**Biochemist:** The target is the ATP-binding protein of a high-affinity zinc uptake system from Sulfolobaceae.

Target sequence: MSLKGTRILKGINLVVENTVALLYGTNGSGKTTLIRAISGLIPYSGSIKINGKEVRSAKNLLEYSTNLPEVYFIGNTVLDTAKIVAELKGGDLREFLELVERFGLESKKVINKPFYKLSTGERSLVTLSLALFAKPRVCTLDEPLENVDPQKREKVIRVIRERVKEGIIVTHDKDLVKVFSGTPVYTMIEGELFEGIKV

Starting minibinder: NGYLKEPINNFIDILSLSAEFVPDSPELQSKIESLKAEFQAEADKPEDDQSKDEVKRLAAKARVLSVEIQEEFARQEAQ

Predicted starting complex, target first:
């Protein structure tokens, strides 16, 4: 019997050096569990190294960022959250607002909302803006194009290409995969990580 | 109105996964089960009675507890 919709990782061995790794897998395979582990939300067995450093040994989250919404329940509104992130990472709040607008949102319509009252599409774009505006060295992105309106997809893909140079992207989106063609690819199956695309 | 249920369920999942890494720590197991119960109690309230501030408080406790769990797991792995 599995835990309630939750996938335990089965000893992960992953090395990412100065590149973006792509991660494939079906829903429930453990992809989000892996991103949670890299983000320091849960422990993991095995070894995950990014640029020679074991992720569990990283004590400074300033260099790592993610679009997982769980890390952004820290302010009363989107704007408050962005201010906190800007202070922690040394970022420019104007760049956050600029990214929100670049993604096709009207910043005035979202910045005063509590984070949890955003629509799923708004949340996806706001969390991505929070992940990217301070130019983090390492990004771990979980399905960054899921719930993005079709007319906004090309803008989002362009920003990801411009800003994400190192880390891990979970995606099944063929256009985003093309942007990172030639990078390492992994597949998650039943909590295990395999090199390459598995059918 | 059920938009707080999603973040609550995500934290319950995180706590349930984390519990599997410290099976031999009764103290941490008790803290995990207590915090999961607090999240569930908030989720069980009528939606008009659910509190954003309470969920933020519980989320902060979950992040602190996650650090405690990871430290205990690392200590066990070093033995």
């Amino acid at each position: 019997m599995s835990l309630k919709g939750t996938r335990i990782l089965k000893g992960i061995n992953l090395v990412v050096e100065n590149t973006v790794a792509l991660l494939y897998g079906t829903n429930g395979s453990g992809k989000t569990t892996l991103i949670r582990a890299i983000s320091g939300l849960i422990p993991y067995s095995g070894s995950i190294k990014i640029n020679g450093k074991e992720v569990r040994s990283a004590k400074n989250l300033l260099e790592y960022s993610t679009n997982l919404p769980e890390v952004y329940f820290i302010g009363n509104t989107v704007l408050d959250t962005a201010k906190i992130v800007a202070e922690l990472k040394g970022g420019d709040l104007r760049e956050f607002l600029e990214l929100v607008e670049r993604f096709g949102l009207e910043s005035k319509k979202v910045i005063n909302k509590p984070f949890y009252k955003l629509s799923t599409g708004e949340r996806s774009l706001v969390t991505l803006s929070l992940a990217l505006f301070a130019k983090p060295r390492v990004c771990t992105l979980d399905e960054p194009l899921e719930n993005v309106d079709p007319q906004k997809r090309e803008k989002v893909i362009r920003v990801i290409r411009e800003r994400v140079k190192e880390g891990i992207i979970v995606t099944h989106d063929k256009d985003l995969v093309k942007v990172f063609s030639g990078t390492p690819v992994y597949t998650m199956i039943e909590g295990e990580l395999f090199e390459g695309i598995k059918v | 109105n059920g938009y707080l249920k999603e973040p609550i369920n995500n934290f319950i999942d995180i706590l349930s996964l984390s519990a599997e890494f410290v099976p031999d720590s009764p103290e941490l197991q008790s803290k995990i089960e207590s915090l999961k119960a607090e999240f569930q109690a908030e989720a069980d309230k009528p939606e008009d009675d659910q509190s954003k501030d309470e969920v933020k408080r519980l989320a902060a406790k979950a992040r602190v507890l996650s650090v405690e769990i990871q430290e205990e797991f690392a200590r066990q792995e070093a033995q």

How does this design sit?

**Structural biologist:** The structures and binding outcomes here are all computed estimates, and none has been measured. The binder uses helices 1 and 3. On helix 1, Tyr3 and Leu4 rest against target Tyr116, Asn10 hydrogen-bonds to target Glu70, and Ile14, Leu17 and Phe21 cover the target loop from Leu41 to Tyr44. Helix 3 reaches from target Asn76 to that same loop. Both chains have a Phe73; the binder's lies against target Tyr44.

**Biochemist:** Binder Gln70, on helix 3, hydrogen-bonds to the target's Gly40 backbone and touches its Pro43. Give me a call on glutamine 70 to leucine: keep, cut, or indifferent?

**Structural biologist:** Indifferent; predicted binding is flat, so the start remains our working design. Leucine lies against target Gly40 and Pro43, and that packing may offset the lost hydrogen bond.

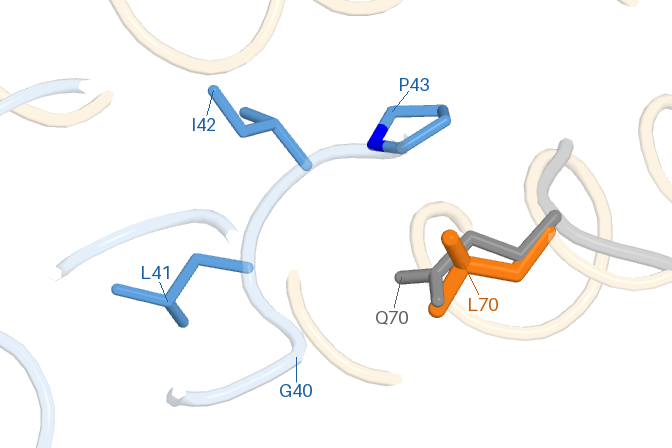
Glutamine 70 to leucine, with the old side chain gray, the new one orange, and target Gly40 through Pro43 blue. Dashes in these pictures mark polar contacts in a single prediction; the text follows the consensus of the predictions, so the two can differ.

**Biochemist:** Binder Tyr3 leans on target Tyr116 and Lys117. Is tyrosine 3 to histidine harmful or helpful to the complex?

**Structural biologist:** Neither; it is modelled as roughly neutral, and tyrosine stays. The smaller ring only grazes target Tyr116, suggesting those contacts contribute little here.

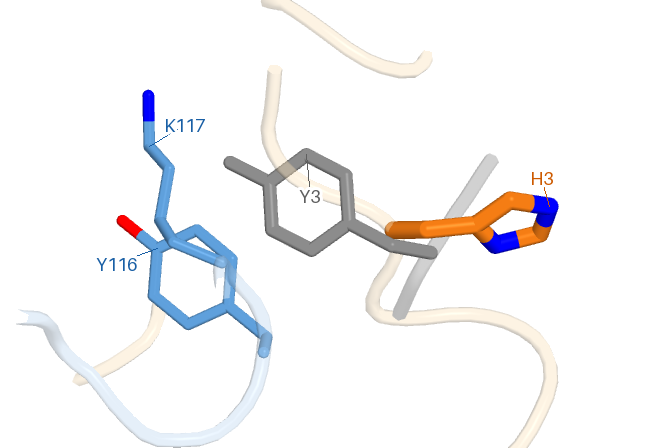
Tyrosine 3 to histidine, beside target Tyr116 and Lys117.

**Biochemist:** Binder Phe21 covers target Pro43 and Tyr44, near Gln70's bond to target Gly40. True or false: phenylalanine 21 to asparagine with glutamine 70 to glutamate would cost some binding.

**Structural biologist:** False; predicted binding is retained, and the working design stands. But the pose changes: Asn21 brushes target Val199, and the new glutamate forms a salt bridge with target Lys198. This mutant therefore says little about the original site.

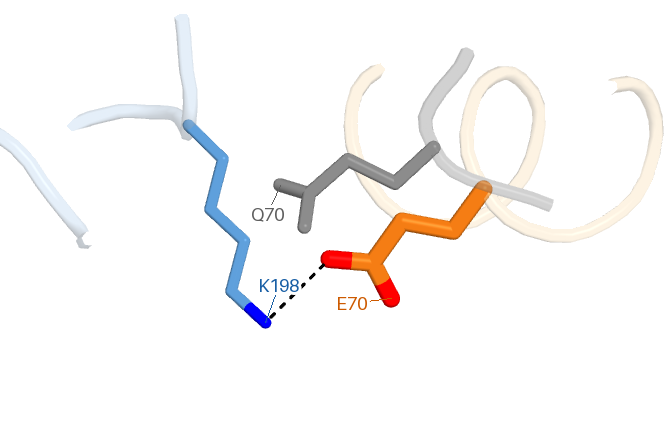
Glutamine 70 to glutamate near target Lys198, with the old binder overlaid on the new pose.

**Biochemist:** On helix 3, Lys56 hydrogen-bonds to target Asn76. Your call on lysine 56 to glutamine?

**Structural biologist:** Keep; predicted binding improves, making this the working design. Gln56 meets target Phe73 and bonds to the target's Gly75 backbone, while binder Lys52 takes over target Asn76. The gain may come from a closer fit to this loop, or from no longer crowding two positive charges beside it.

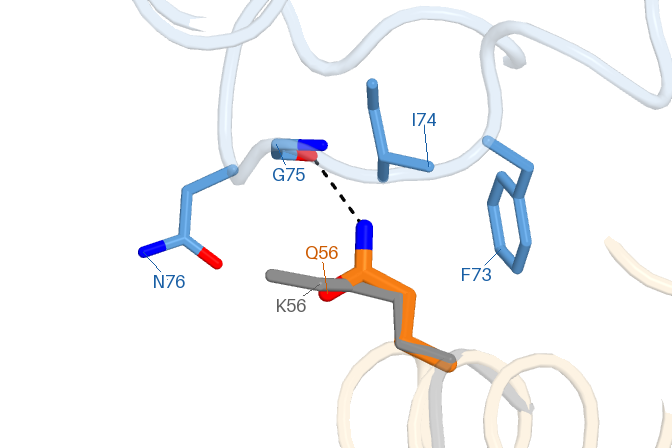
Lysine 56 to glutamine, beside target Phe73 through Asn76.

**Biochemist:** With Gln56 now against target Phe73 and Gly75, is glutamine 56 to methionine harmful or helpful?

**Structural biologist:** Neither, by prediction, so glutamine stays. Methionine spreads across target Phe73, Ile74 and Gly75, apparently an even exchange of a hydrogen bond for nonpolar contact.

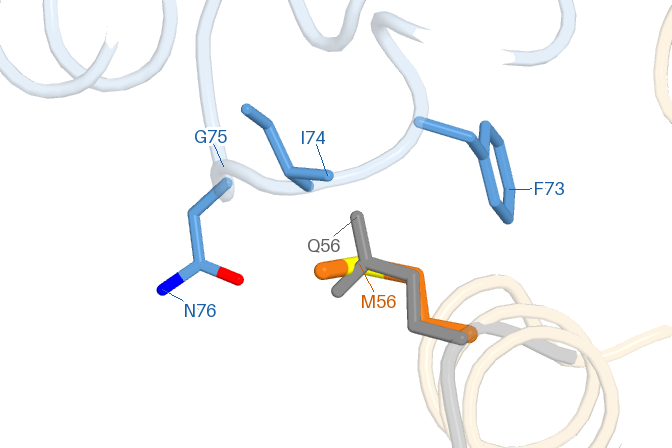
Glutamine 56 to methionine, beside target Phe73 through Asn76.

**Biochemist:** Further along helix 3, Arg63 bonds to the target's Glu70 backbone, and Gln70 still meets target Gly40 and Pro43. True or false: arginine 63 to tyrosine with glutamine 70 to histidine would cost binding.

**Structural biologist:** False; it gains predicted binding, and both join the working design. Tyr63 preserves the backbone bond and adds contact with target Ile74. His70 lies against target Ile42 and Pro43, bonding to the former's backbone. Rings with polar groups plausibly suit loops offering both greasy side chains and exposed backbone, though I can't divide the credit.

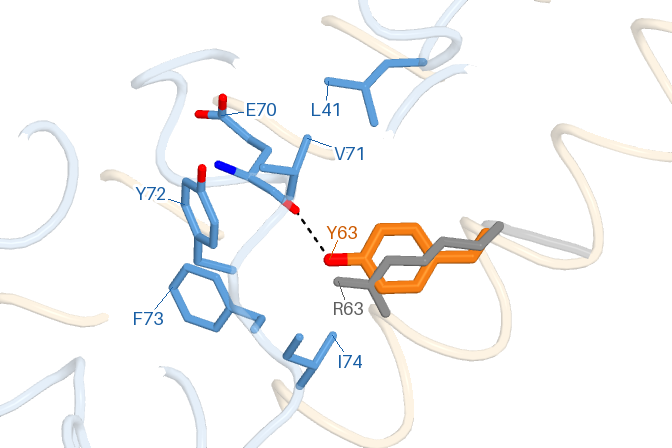
Arginine 63 to tyrosine, with target Leu41 and Glu70 through Ile74.

**Biochemist:** On helix 1, Asp13 now only skims target Arg36. Aspartate 13 to glutamate: keep, cut, or indifferent?

**Structural biologist:** Indifferent; computed binding is flat, so it isn't adopted. The longer side chain touches target Thr6 and makes a salt bridge with target Arg36. Such bridges often barely repay the cost of shedding water, which may apply here.

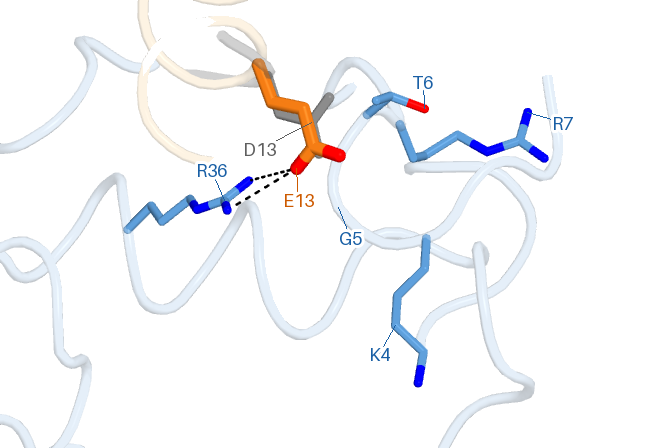
Aspartate 13 to glutamate, near target Thr6 and Arg36.

**Biochemist:** Binder Phe21 sits on target Pro43 and Tyr44, while Gln56 now lies loosely beside target Phe73 through Asn76. Is phenylalanine 21 to threonine with glutamine 56 to serine harmful or helpful?

**Structural biologist:** Harmful, with a large predicted loss, so both are dropped. Thr21 reaches target Pro43 but loses Tyr44, and Ser56 scarcely meets target Phe73. Shortening side chains at two separate patches probably sacrifices too much packing, though either substitution could dominate.

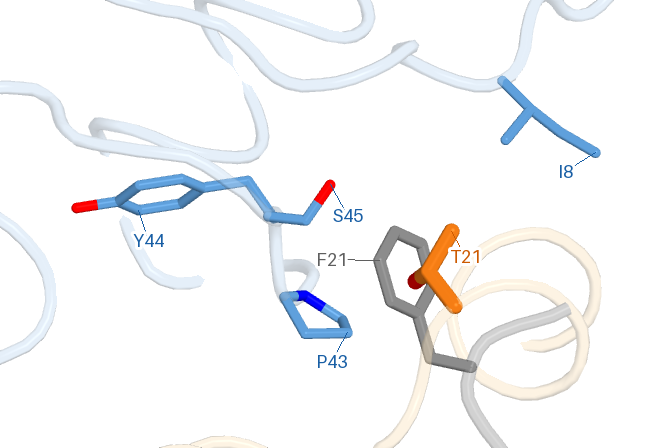
Phenylalanine 21 to threonine, with target Ile8, Pro43, Tyr44 and Ser45.

**Biochemist:** Pro7, within helix 1, touches target Phe73. True or false: proline 7 to methionine would weaken binding.

**Structural biologist:** False; modelled binding strengthens, and Met7 enters the working design. It reaches target Pro69, Glu70 and Phe73. Binder Tyr3 also settles against target Phe73, Phe115 and Arg123, although binder Glu6 loses its bridge to that arginine. The extra reach may help, as may removing a proline, which interrupts a helix's hydrogen bonding.

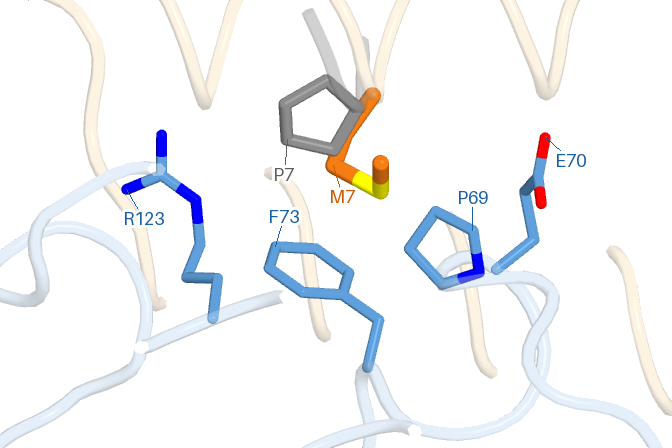
Proline 7 to methionine, with target Pro69, Glu70, Phe73 and Arg123.

**Biochemist:** Binder Asp13 now touches target Thr6, and Ala59, on helix 3, touches target Phe73. Your call on aspartate 13 to glutamate with alanine 59 to valine?

**Structural biologist:** Keep both; predicted binding improves. Glu13 pairs with target Arg36, Val59 puts more bulk against target Phe73, and binder Glu20 gains bonds to target Thr6 and Lys10. Glutamate alone is neutral in the earlier background, which hints at valine or the combination, but no mutant isolates valine.

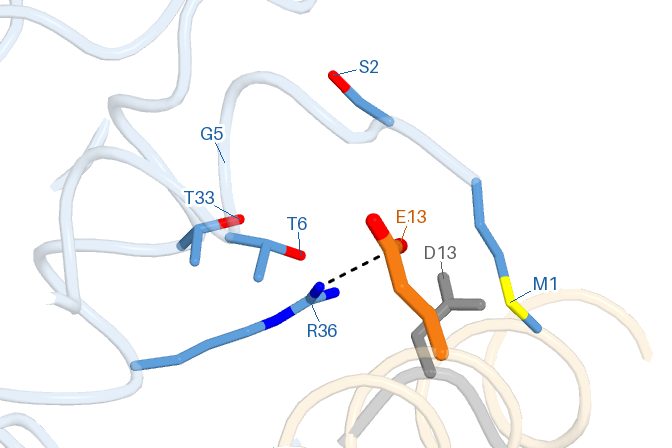
Aspartate 13 to glutamate, with target Thr6, Thr33 and Arg36.

**Biochemist:** Binder Tyr3 nestles among target Phe73, Phe115, Tyr116 and Arg123. Does tyrosine 3 to phenylalanine harm or help?

**Structural biologist:** Neither; the prediction is roughly neutral, so tyrosine remains. Phenylalanine holds those partners and adds target Pro69, suggesting the hydroxyl is dispensable.

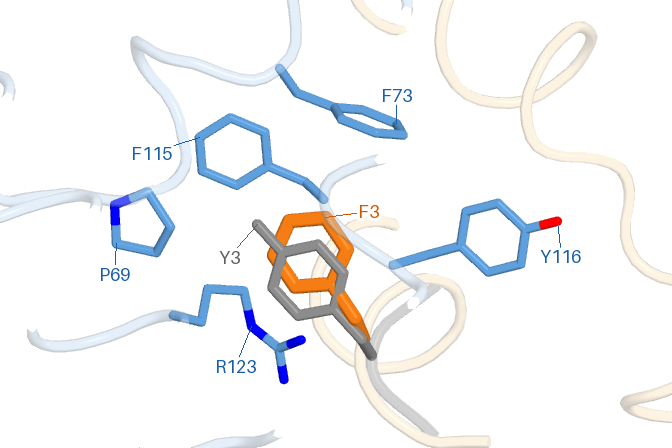
Tyrosine 3 to phenylalanine, among target Pro69, Phe73, Phe115, Tyr116 and Arg123.

**Biochemist:** Binder Lys52 touches target Phe73 and Tyr116 and bonds to target Asn76. Gln56 touches the same phenylalanine and bonds to the target's Ile74 backbone. True or false: lysine 52 to aspartate with glutamine 56 to lysine would cost binding.

**Structural biologist:** False; binding is expected to hold, and the working design is unchanged. Asp52 retains only target Tyr116, but Lys56 touches target Phe73 and bonds to the target's Asn76 and Gly75 backbone. Perhaps one lysine serves this loop from either position.

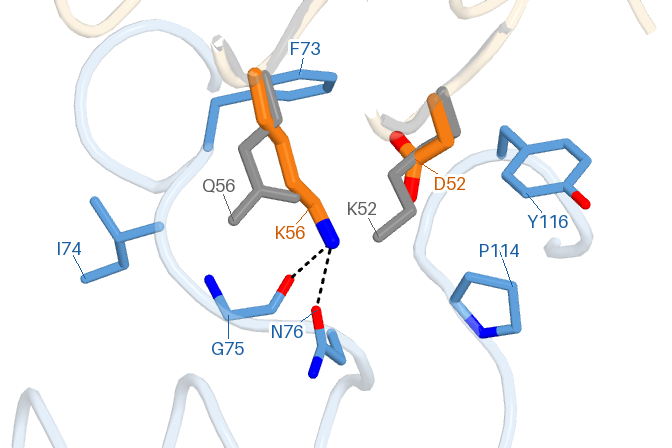
Glutamine 56 to lysine and lysine 52 to aspartate, near target Phe73 through Asn76 and Tyr116.

**Biochemist:** Binder Tyr63 engages the target's Glu70 backbone and Ile74, while His70 rests on target Ile42 and Pro43. Give me a call on tyrosine 63 to arginine with histidine 70 to glutamine.

**Structural biologist:** Cut; predicted binding worsens. Arg63 bonds to the target backbone at Val71 and Gln70 at Gly40, but their packing no longer includes target Ile74 or Ile42. That suggests the two rings, taken together, earn their place through nonpolar contact.

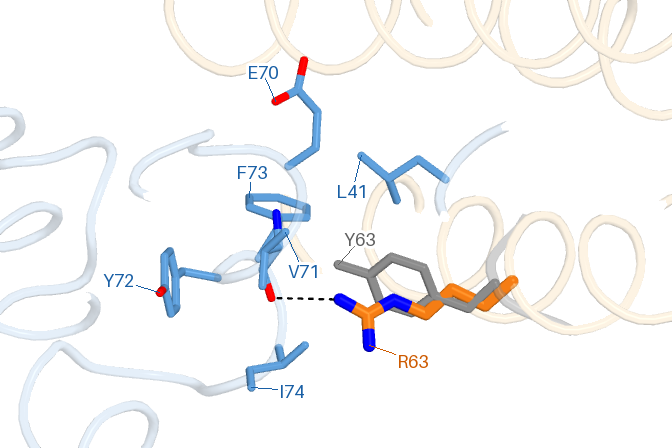
Tyrosine 63 to arginine, with target Leu41 and Glu70 through Ile74.

**Biochemist:** On helix 1, Met7 lies against target Pro69, Glu70 and Phe73, while Ile12 has no consistent target partner. Is methionine 7 to arginine with isoleucine 12 to leucine harmful or helpful?

**Structural biologist:** Harmful; predicted binding falls sharply, and neither is kept. Arg7 still touches target Pro69 and Phe73 and even forms a salt bridge with target Glu70, but binder Glu20 loses target Thr6 and Lys10. Burying a charge beside nonpolar rings may be costly. Leu12 stays off the interface, though it could affect the binder's fold.

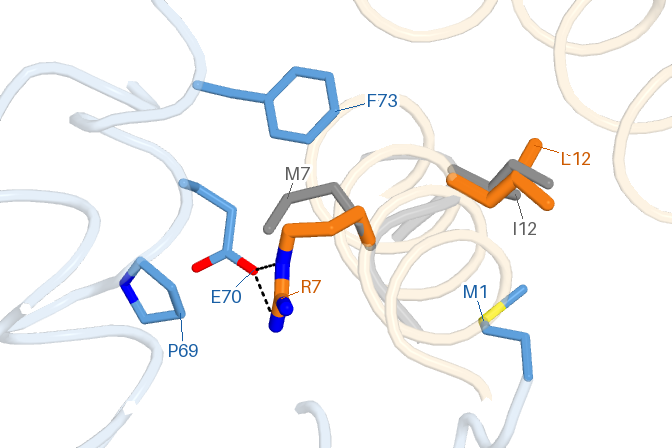
Methionine 7 to arginine and isoleucine 12 to leucine, with target Pro69, Glu70 and Phe73.

**Biochemist:** Binder Met7 has those same partners, sharing target Phe73 with Val59. True or false: methionine 7 to glutamine with valine 59 to isoleucine would cost binding.

**Structural biologist:** False; computed binding is retained, and the working design stands. Ile59 stays on target Phe73, while Gln7 only brushes the patch and binder Asn10 loses its bond to target Glu70. The contacts don't explain this tolerance, but methionine's advantage may owe much to replacing proline.

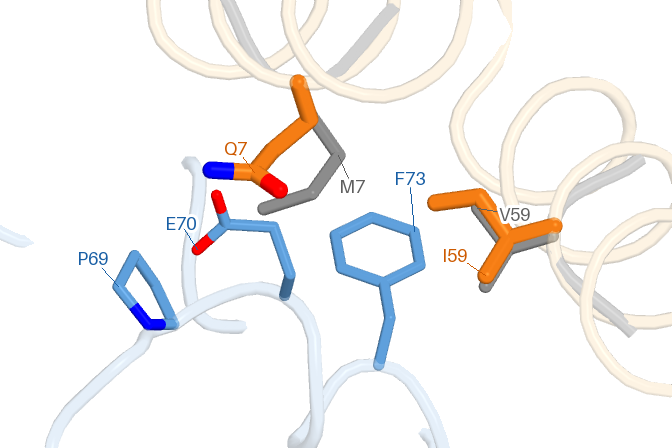
Methionine 7 to glutamine and valine 59 to isoleucine, beside target Pro69, Glu70 and Phe73.

**Biochemist:** Ser18, on helix 1, grazes target Leu41 through Pro43, and Gln56 holds the target's Phe73 and Ile74 backbone. Serine 18 to leucine with glutamine 56 to phenylalanine: keep, cut, or indifferent?

**Structural biologist:** Cut; modelled binding worsens. Leu18 meets target Ile42 and Phe56 covers target Phe73 through Gly75, but the backbone bond disappears and binder Ile14 loses target Leu41 and Ile42. Added bulk at either position may disturb the existing fit.

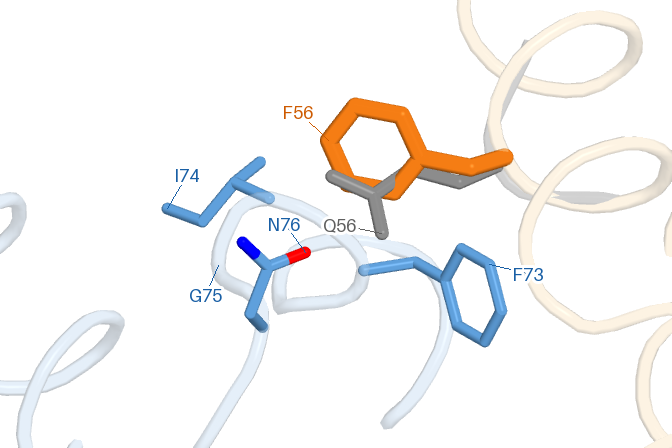
Glutamine 56 to phenylalanine, beside target Phe73 through Asn76.

**Biochemist:** Binder Leu17 touches target Thr6 and Ile42, and Lys52 engages target Phe73, Tyr116 and Asn76. Is leucine 17 to glutamate with lysine 52 to histidine harmful or helpful?

**Structural biologist:** Neither; predicted binding is about level, so they aren't adopted. Glu17 keeps leucine's partners, hydrogen-bonds to target Thr33 and pairs with target Arg36. His52 keeps the aromatic contacts but loses the bond to target Asn76. Gains and losses may cancel.

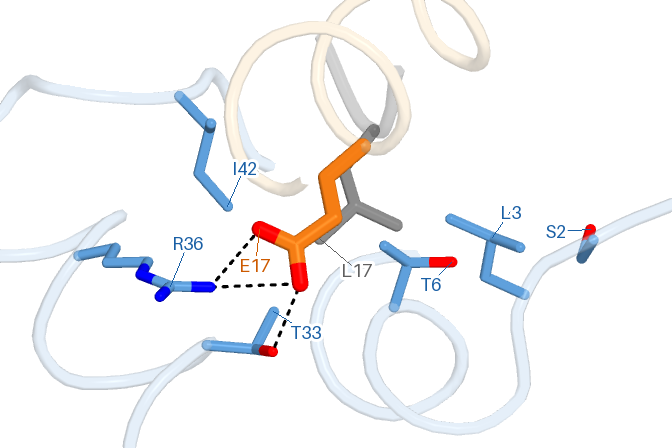
Leucine 17 to glutamate, with target Thr6, Thr33, Arg36 and Ile42.

**Biochemist:** Which design comes out best?

**Structural biologist:** The working design carrying Met7, Glu13, Gln56, Val59, Tyr63 and His70. Its predicted binding is far better than the start's, and its interface is modelled with confidence.

Final sequence: NGYLKEMINNFIEILSLSAEFVPDSPELQSKIESLKAEFQAEADKPEDDQSKDEVQRLVAKAYVLSVEIHEEFARQEAQ

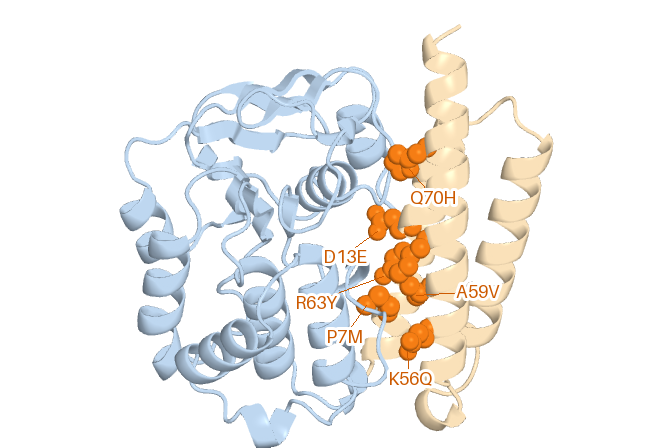
The final complex, with the target pale blue, the binder pale orange, and side chains that differ from the start as orange spheres.

**Biochemist:** So what does this target want from a binder?

**Structural biologist:** The predictions favor covering two patches. Target Phe73 is surrounded by binder Tyr3, Leu4, Met7, Lys52, Val55, Gln56 and Val59, with Tyr63 on neighboring target Ile74. Here they favor a flexible, uncharged residue at 7, glutamine or methionine at 56 when 52 is lysine, and probably a branched nonpolar residue at 59. Tyrosine and phenylalanine serve equally at 3.

The target's Leu41 to Tyr44 loop takes binder Ile14, Leu17, Phe21, Ile69, His70 and Phe73, mostly nonpolar or aromatic side chains. Histidine at 70 and tyrosine at 63 are favored as a pair. Nearby, binder Glu13 and Glu20 complement target Arg36 and Lys10, though an added salt bridge doesn't reliably improve predicted binding.

The predictions argue against proline at 7, shrinking 21 and 56 together, and enlarging 18 and 56 together. Arginine at 7 also looks risky, though that evidence comes from a double mutant.